The target is an anti-anti-sigma factor from Gammaproteobacteria.

Target sequence: MSVSHEYDKERDCLTLRLEDGFDFSIHRAFRDAYARQDFEPRSYVVDTGSTERIDSSALGMLMLLCERARAHQASIHLVNCSPALRNILRVAGFEKQITIN

Starting minibinder sequence: SEESPIDRKLREFARKHGGRFTRRQLIEFGKELLEEYGIDPSDFDDDEAAREVRAFLRGFEILALVEFLNQ

Predicted structure:
């Protein structure tokens, strides 16, 4: 499965685990994990699995998640982020909205 | 060093239209991308398709900037 997801009801947190890279091939699975009507977790965790397979759509997918999270004041945390991805996100200014561990 | 398939398509689309896009162009391109990757375009309305492509094009601009800054 290219994206697995787990909702922690006690923390109201949705975790997305990227298992095959962070590129367009996972687009449908990534979107489907969070884009349900009336689903508004207080926080999102995206675990990139230290992937270095990244393309332009990965940034687009994060932007769309950020837009969703901002709409209901949710926080976003990125974990297991490779140095290359971290650098891209810092240049893009994502750190204003995403906590990168 | 090999450009990803989506990055190549985004680059070609941007070059074809000179970097400025009508809403119709974005919608048509977005639905073509979805079909090519086996995603039913009817799962996305026109506004969603356009919004997704704009996000991907912005991602492409960011990656190009990062590459430029690393030279």
């Amino acid at each position: 499965m290219s994206v697995s997801h787990e909702y922690d009801k006690e923390r109201d947190c949705l975790t997305l685990r990227l298992e095959d890279g962070f590129d367009f091939s996972i687009h449908r699975a990534f979107r489907d994990a969070y884009a349900r009507q009336d689903f508004e977790p207080r926080s999102y965790v995206v675990d990139t699995g230290s992937t270095e397979r990244i393309d332009s759509s990965a940034l687009g997918m994060l932007m769309l998640l950020c837009e969703r999270a901002r709409a209901h004041q949710a926080s976003i945390h990125l974990v297991n982020c490779s140095p290359a991805l971290r650098n891209i996100l810092r240049v893009a200014g994502f750190e204003k909205q995403i906590t990168i561990n | 060093s090999e450009e990803s398939p989506i990055d190549r398509k985004l680059r070609e689309f941007a070059r074809k239209h000179g970097g400025r896009f009508t809403r119709r162009q974005l919608i048509e391109f977005g639905k073509e991308l979805l079909e090519e990757y086996g995603i039913d375009p009817s799962d996305f309305d026109d506004d969603e398709a356009a919004r997704e492509v704009r996000a991907f094009l912005r991602g492409f601009e960011i990656l190009a900037l990062v590459e430029f800054l690393n030279q």

All structures here are models, and every effect on binding is computed from them rather than measured.

What happens when L10A shortens a leucine in the binder's first helix? The mutation is computed to be strongly unfavorable. L10 only grazes target S56, and alanine has no steady target contact. Elsewhere, binder F56 shifts from target F24 and G60 toward S56, and binder L63 loses target L59, suggesting that the leucine holds other interface residues in place.

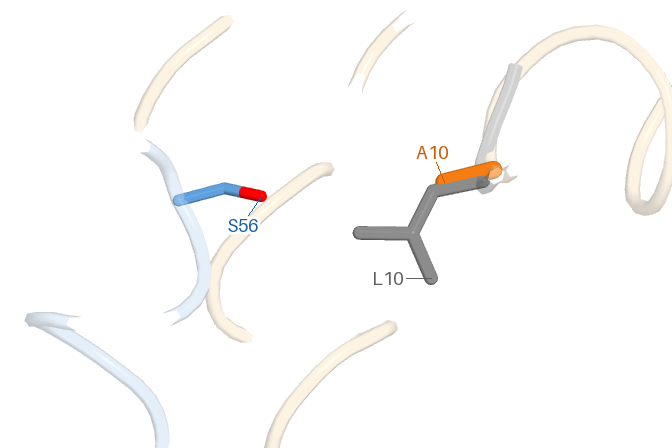
Binder mutation L10A near target S56, with the old side chain in gray, the new one in orange and the target in blue. Each close-up shows one of several predicted models, with close polar atoms joined by dashes; the text goes by what most predictions agree on, which may be fewer bonds.

Is there room for G59Y in the binder's third helix? This candidate is expected to hurt binding badly. Glycine lies lightly against target S56, L59 and M63, whereas tyrosine presses into L59, G60, M63, A92 and F94. Meanwhile, binder A55, R58 and I62 lose contacts with the target. The ring probably props the helix away from the surface.

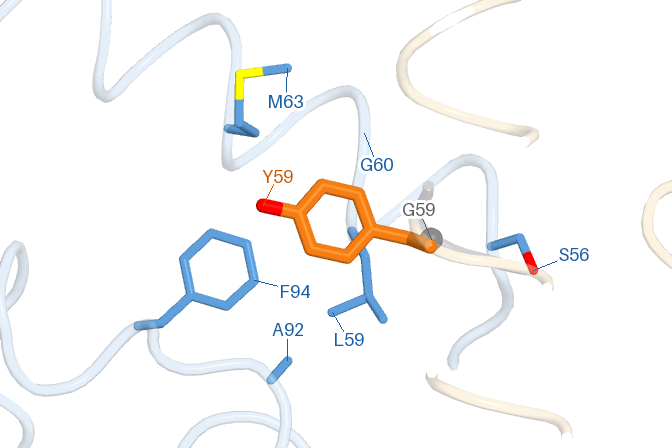
G59Y with target S56, L59, G60, M63, A92 and F94.

How does S4K fare in the loop at the binder's N-terminus? It is computed to be unfavorable. Lysine rests against target D55, which serine only brushes, but no salt bridge appears despite the opposite charges. Binder L65 also loses its hydrophobic contact with target V91, which may outweigh the closer approach.

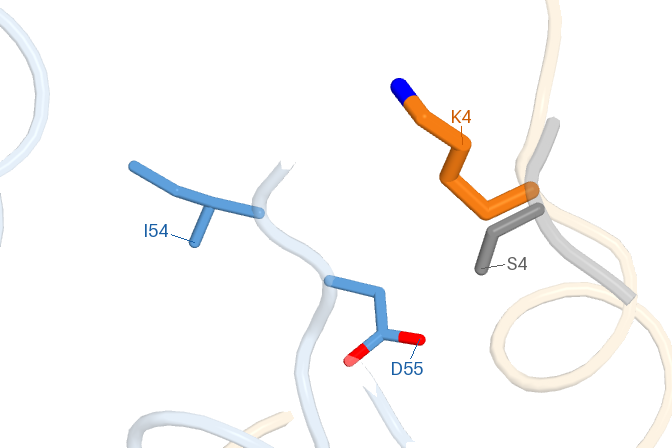
S4K with target I54 and D55.

Can the binder's third helix accommodate L63S? The change is expected to hurt severely. Leucine nestles among target D55, S56, L59 and I88, and with serine the model cannot place the binder reliably. A small polar group presumably cannot replace that nonpolar surface, though there is no dependable structure to confirm this.

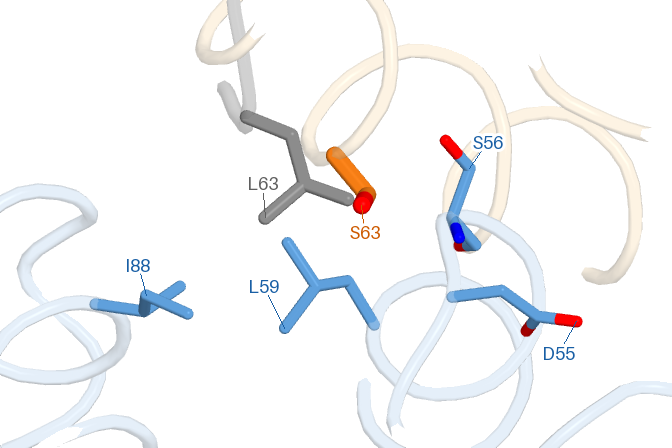
L63S, laid onto the parent sequence's pose, with target D55, S56, L59 and I88.

What does trimming a carbon with I6V do in the binder's first helix? The result is computed to be favorable, and this candidate becomes the parent sequence. Isoleucine touches target F24 and D55, while valine keeps only F24. Binder S4 now lies against D55 and hydrogen bonds to it. The smaller residue may let the N-terminus settle closer, even though binder D7 ends up near the like charge of D55.

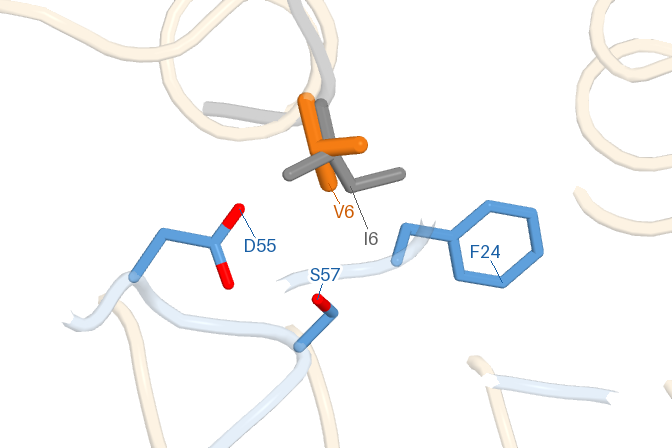
I6V with target F24, D55 and S57.

Will an amide serve in place of a ring, with F56Q in the binder's third helix? The mutation is computed to be highly unfavorable. Phenylalanine covers target F24, S57 and G60, and glutamine retains only F24 and S57. Binder F60 loses its backbone hydrogen bond to target S56, and binder L63 leaves target D55 and L59. These neighboring losses may matter more than the ring itself.

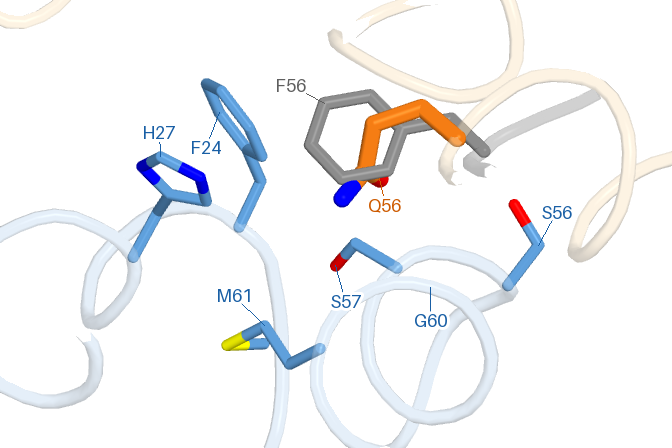
F56Q with target F24, H27, S56, S57, G60 and M61.

What if L10E puts a carboxylate in the binder's first helix? Expect it to hurt binding considerably. Glutamate turns leucine's faint contact with target S56 into a hydrogen bond, but the backbone bond from binder F60 to that serine disappears. Binder L63 also loses target D55, and binder L65 loses V91. As with alanine, removing a bulky hydrophobe here seems to unsettle the third helix.

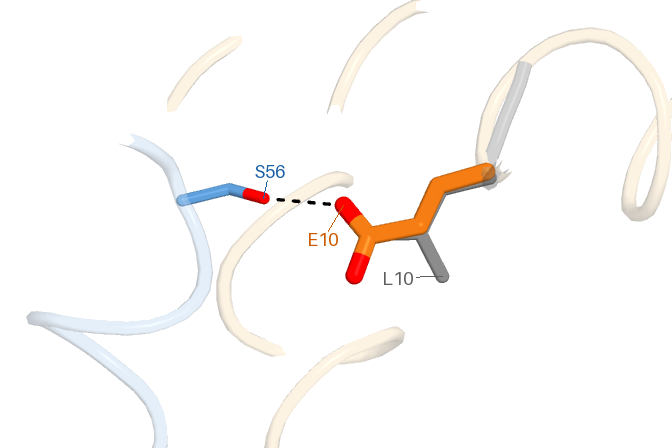
L10E with target S56.

Does R58M, which removes a charge from the binder's third helix, suit the neighboring target M63? It is computed to be unfavorable. Arginine and methionine both lie against M63, and binder D7 even gains contact with target S56, so the contacts do not explain the result.

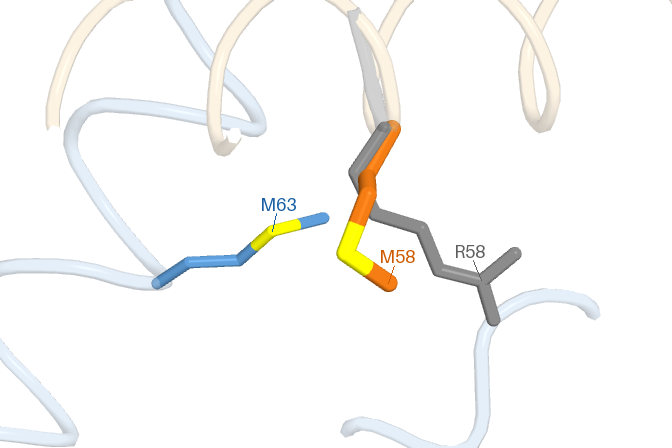
R58M with target M63.

How about G59A, which adds a methyl group to the same helix? This mutation is expected to help, and it joins I6V in the parent sequence. Where glycine made only glancing contact, alanine fits against target S56 and L59. New contacts also form between binder V6 and target S57, binder F60 and target S56, and binder I62 and target M63. A methyl probably fills a space too tight for tyrosine, and alanine also favors a helix more than glycine does.

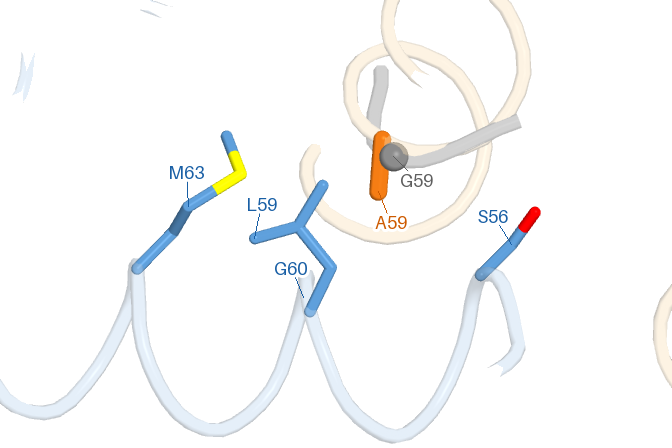
G59A with target S56, L59, G60 and M63.

What comes of placing an acid in the binder's third helix with F56E? It is computed to be about neutral, so the parent sequence stays. Phenylalanine's close fit with target F24, S57 and G60 gives way to light contact with F24, H27, S56 and S57. The contacts leave it unclear why this costs so little when glutamine cost so much. The parent sequence now contains A59 and may be more forgiving, but that is untested.

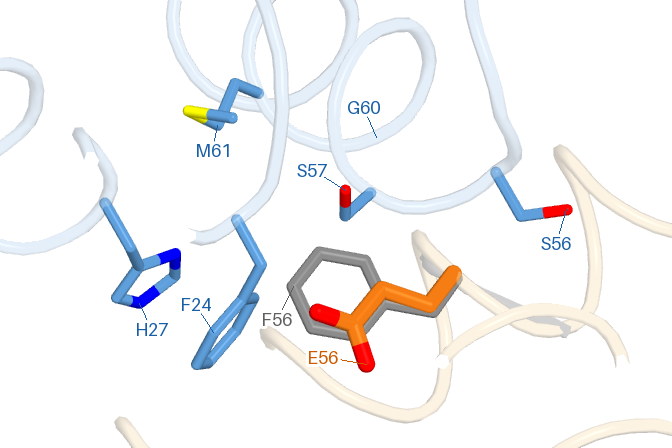
F56E with target F24, H27, S56, S57, G60 and M61.

Could histidine take over from leucine in the binder's third helix, through L63H? The swap is computed to be very unfavorable. Histidine stays against target D55 and hydrogen bonds to S56, but gives up leucine's hydrophobic partners, target L59 and I88. Binder F60 loses its backbone bond to S56 as well. Together with the serine candidate, this suggests that the site needs a nonpolar side chain.

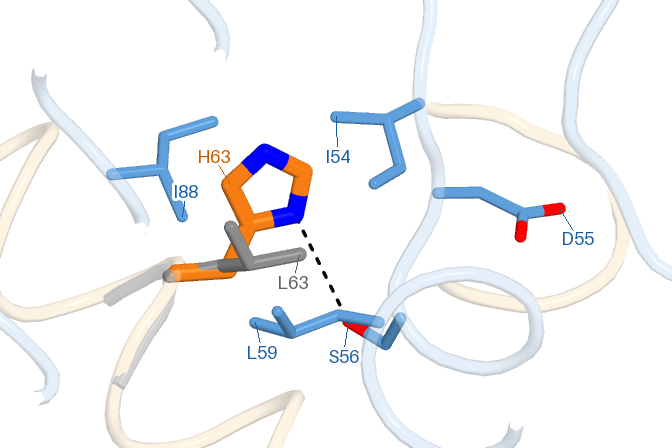
L63H with target I54, D55, S56, L59 and I88.

What is the effect of L33N in the binder's second helix? It is expected to hurt. In the parent sequence, leucine sits against the ring of target F24, which asparagine scarcely reaches. The likely cost is lost hydrophobic cover, perhaps compounded by asparagine's poor fit to helices.

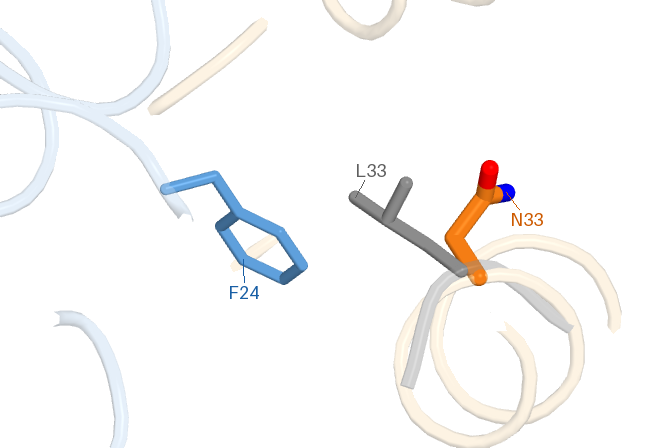
L33N with target F24.

And what of L34K, one position along that helix? The mutation is computed to be favorable and is carried into the parent sequence. Leucine and lysine alike only skim target F24 and H27, but binder I39, in the following loop, now reaches F24. The benefit may therefore be indirect, since the lysine's own contacts do not account for it.

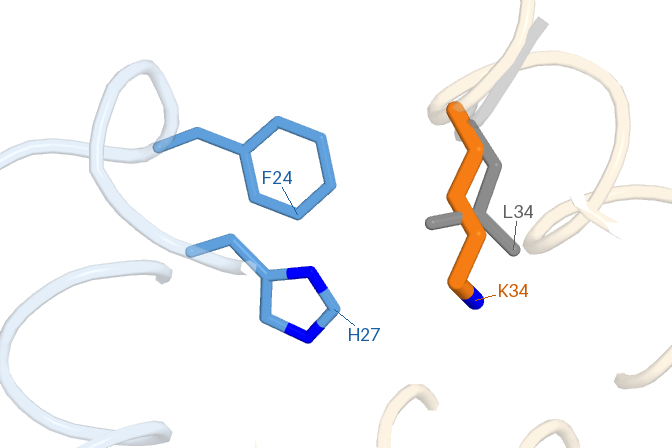
L34K with target F24 and H27.

Does shortening a side chain with I62V matter in the binder's third helix? It is expected neither to help nor to hurt appreciably, and isoleucine stays. Valine keeps target L59 and A92 while losing M63. The contacts that remain appear to be enough at this hydrophobic patch.

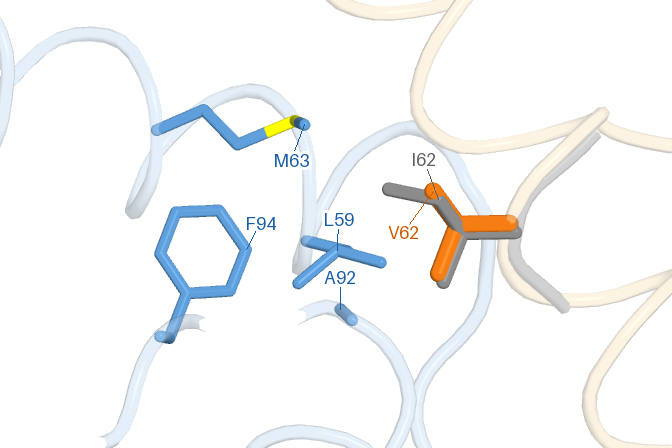
I62V with target L59, M63, A92 and F94.

How does the binder's first helix respond to L10I? Computed binding is essentially unchanged, and the parent sequence keeps leucine. Both isomers just brush target S56, although binder V6 loses target S57 in this candidate. Set beside alanine and glutamate, isoleucine suggests that nonpolar bulk counts here more than exact shape.

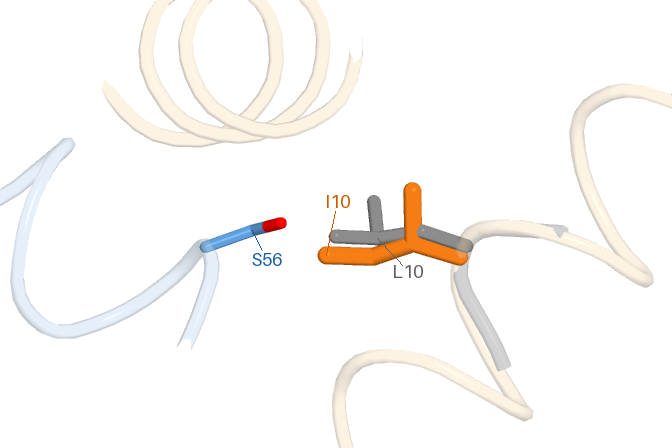
L10I with target S56.

What follows from stiffening the binder's N-terminal loop with S4P? The mutation is expected to make little difference and is not adopted. Proline remains against target D55 but cannot donate serine's hydrogen bond. That bond thus seems dispensable, and may not be the whole reason that I6V was favorable.

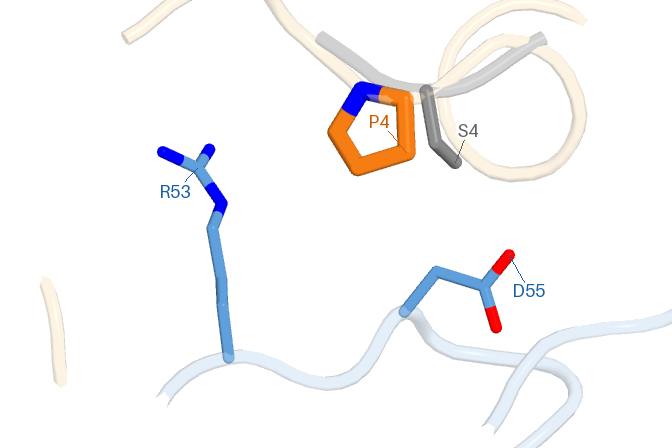
S4P with target R53 and D55.

The best design overall carries I6V/L34K/G59A. It has a confidently modeled interface and is predicted to bind far better than the starting sequence.

Final sequence: SEESPVDRKLREFARKHGGRFTRRQLIEFGKELKEEYGIDPSDFDDDEAAREVRAFLRAFEILALVEFLNQ

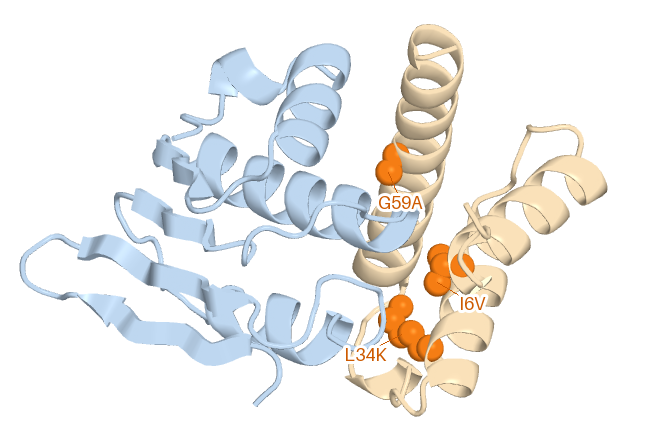
The whole final complex, with the target in pale blue, the binder in pale orange and the side chains that differ from the start as orange spheres.

For this target, the predictions favor a binder helix seated closely against the surface around target S56, L59, G60 and I88. Binder position 63 does best with leucine, and position 59 with a small alanine. Position 62 accepts isoleucine or valine against target L59 and A92, and arginine is preferred to methionine at 58. Phenylalanine remains at binder position 56, but the differing glutamine and glutamate results support no simple rule there.

Around target F24, the predictions favor valine at binder position 6 and leucine at 33, with lysine at the more peripheral 34. Binder position 10 calls for a bulky aliphatic residue despite its slight target contact, and position 4 accepts serine or proline. The final model also has salt bridges from binder D43 and E48 to target R28 and R31, and binder L65 and V66 against target V91, although no candidate tests these positions.

The predictions argue against a large ring at binder position 59, polar residues at 33 or 63, alanine or glutamate at 10, and lysine at 4. They also discourage adding a hydrogen bond to target S56 at the expense of the hydrophobic fit around it.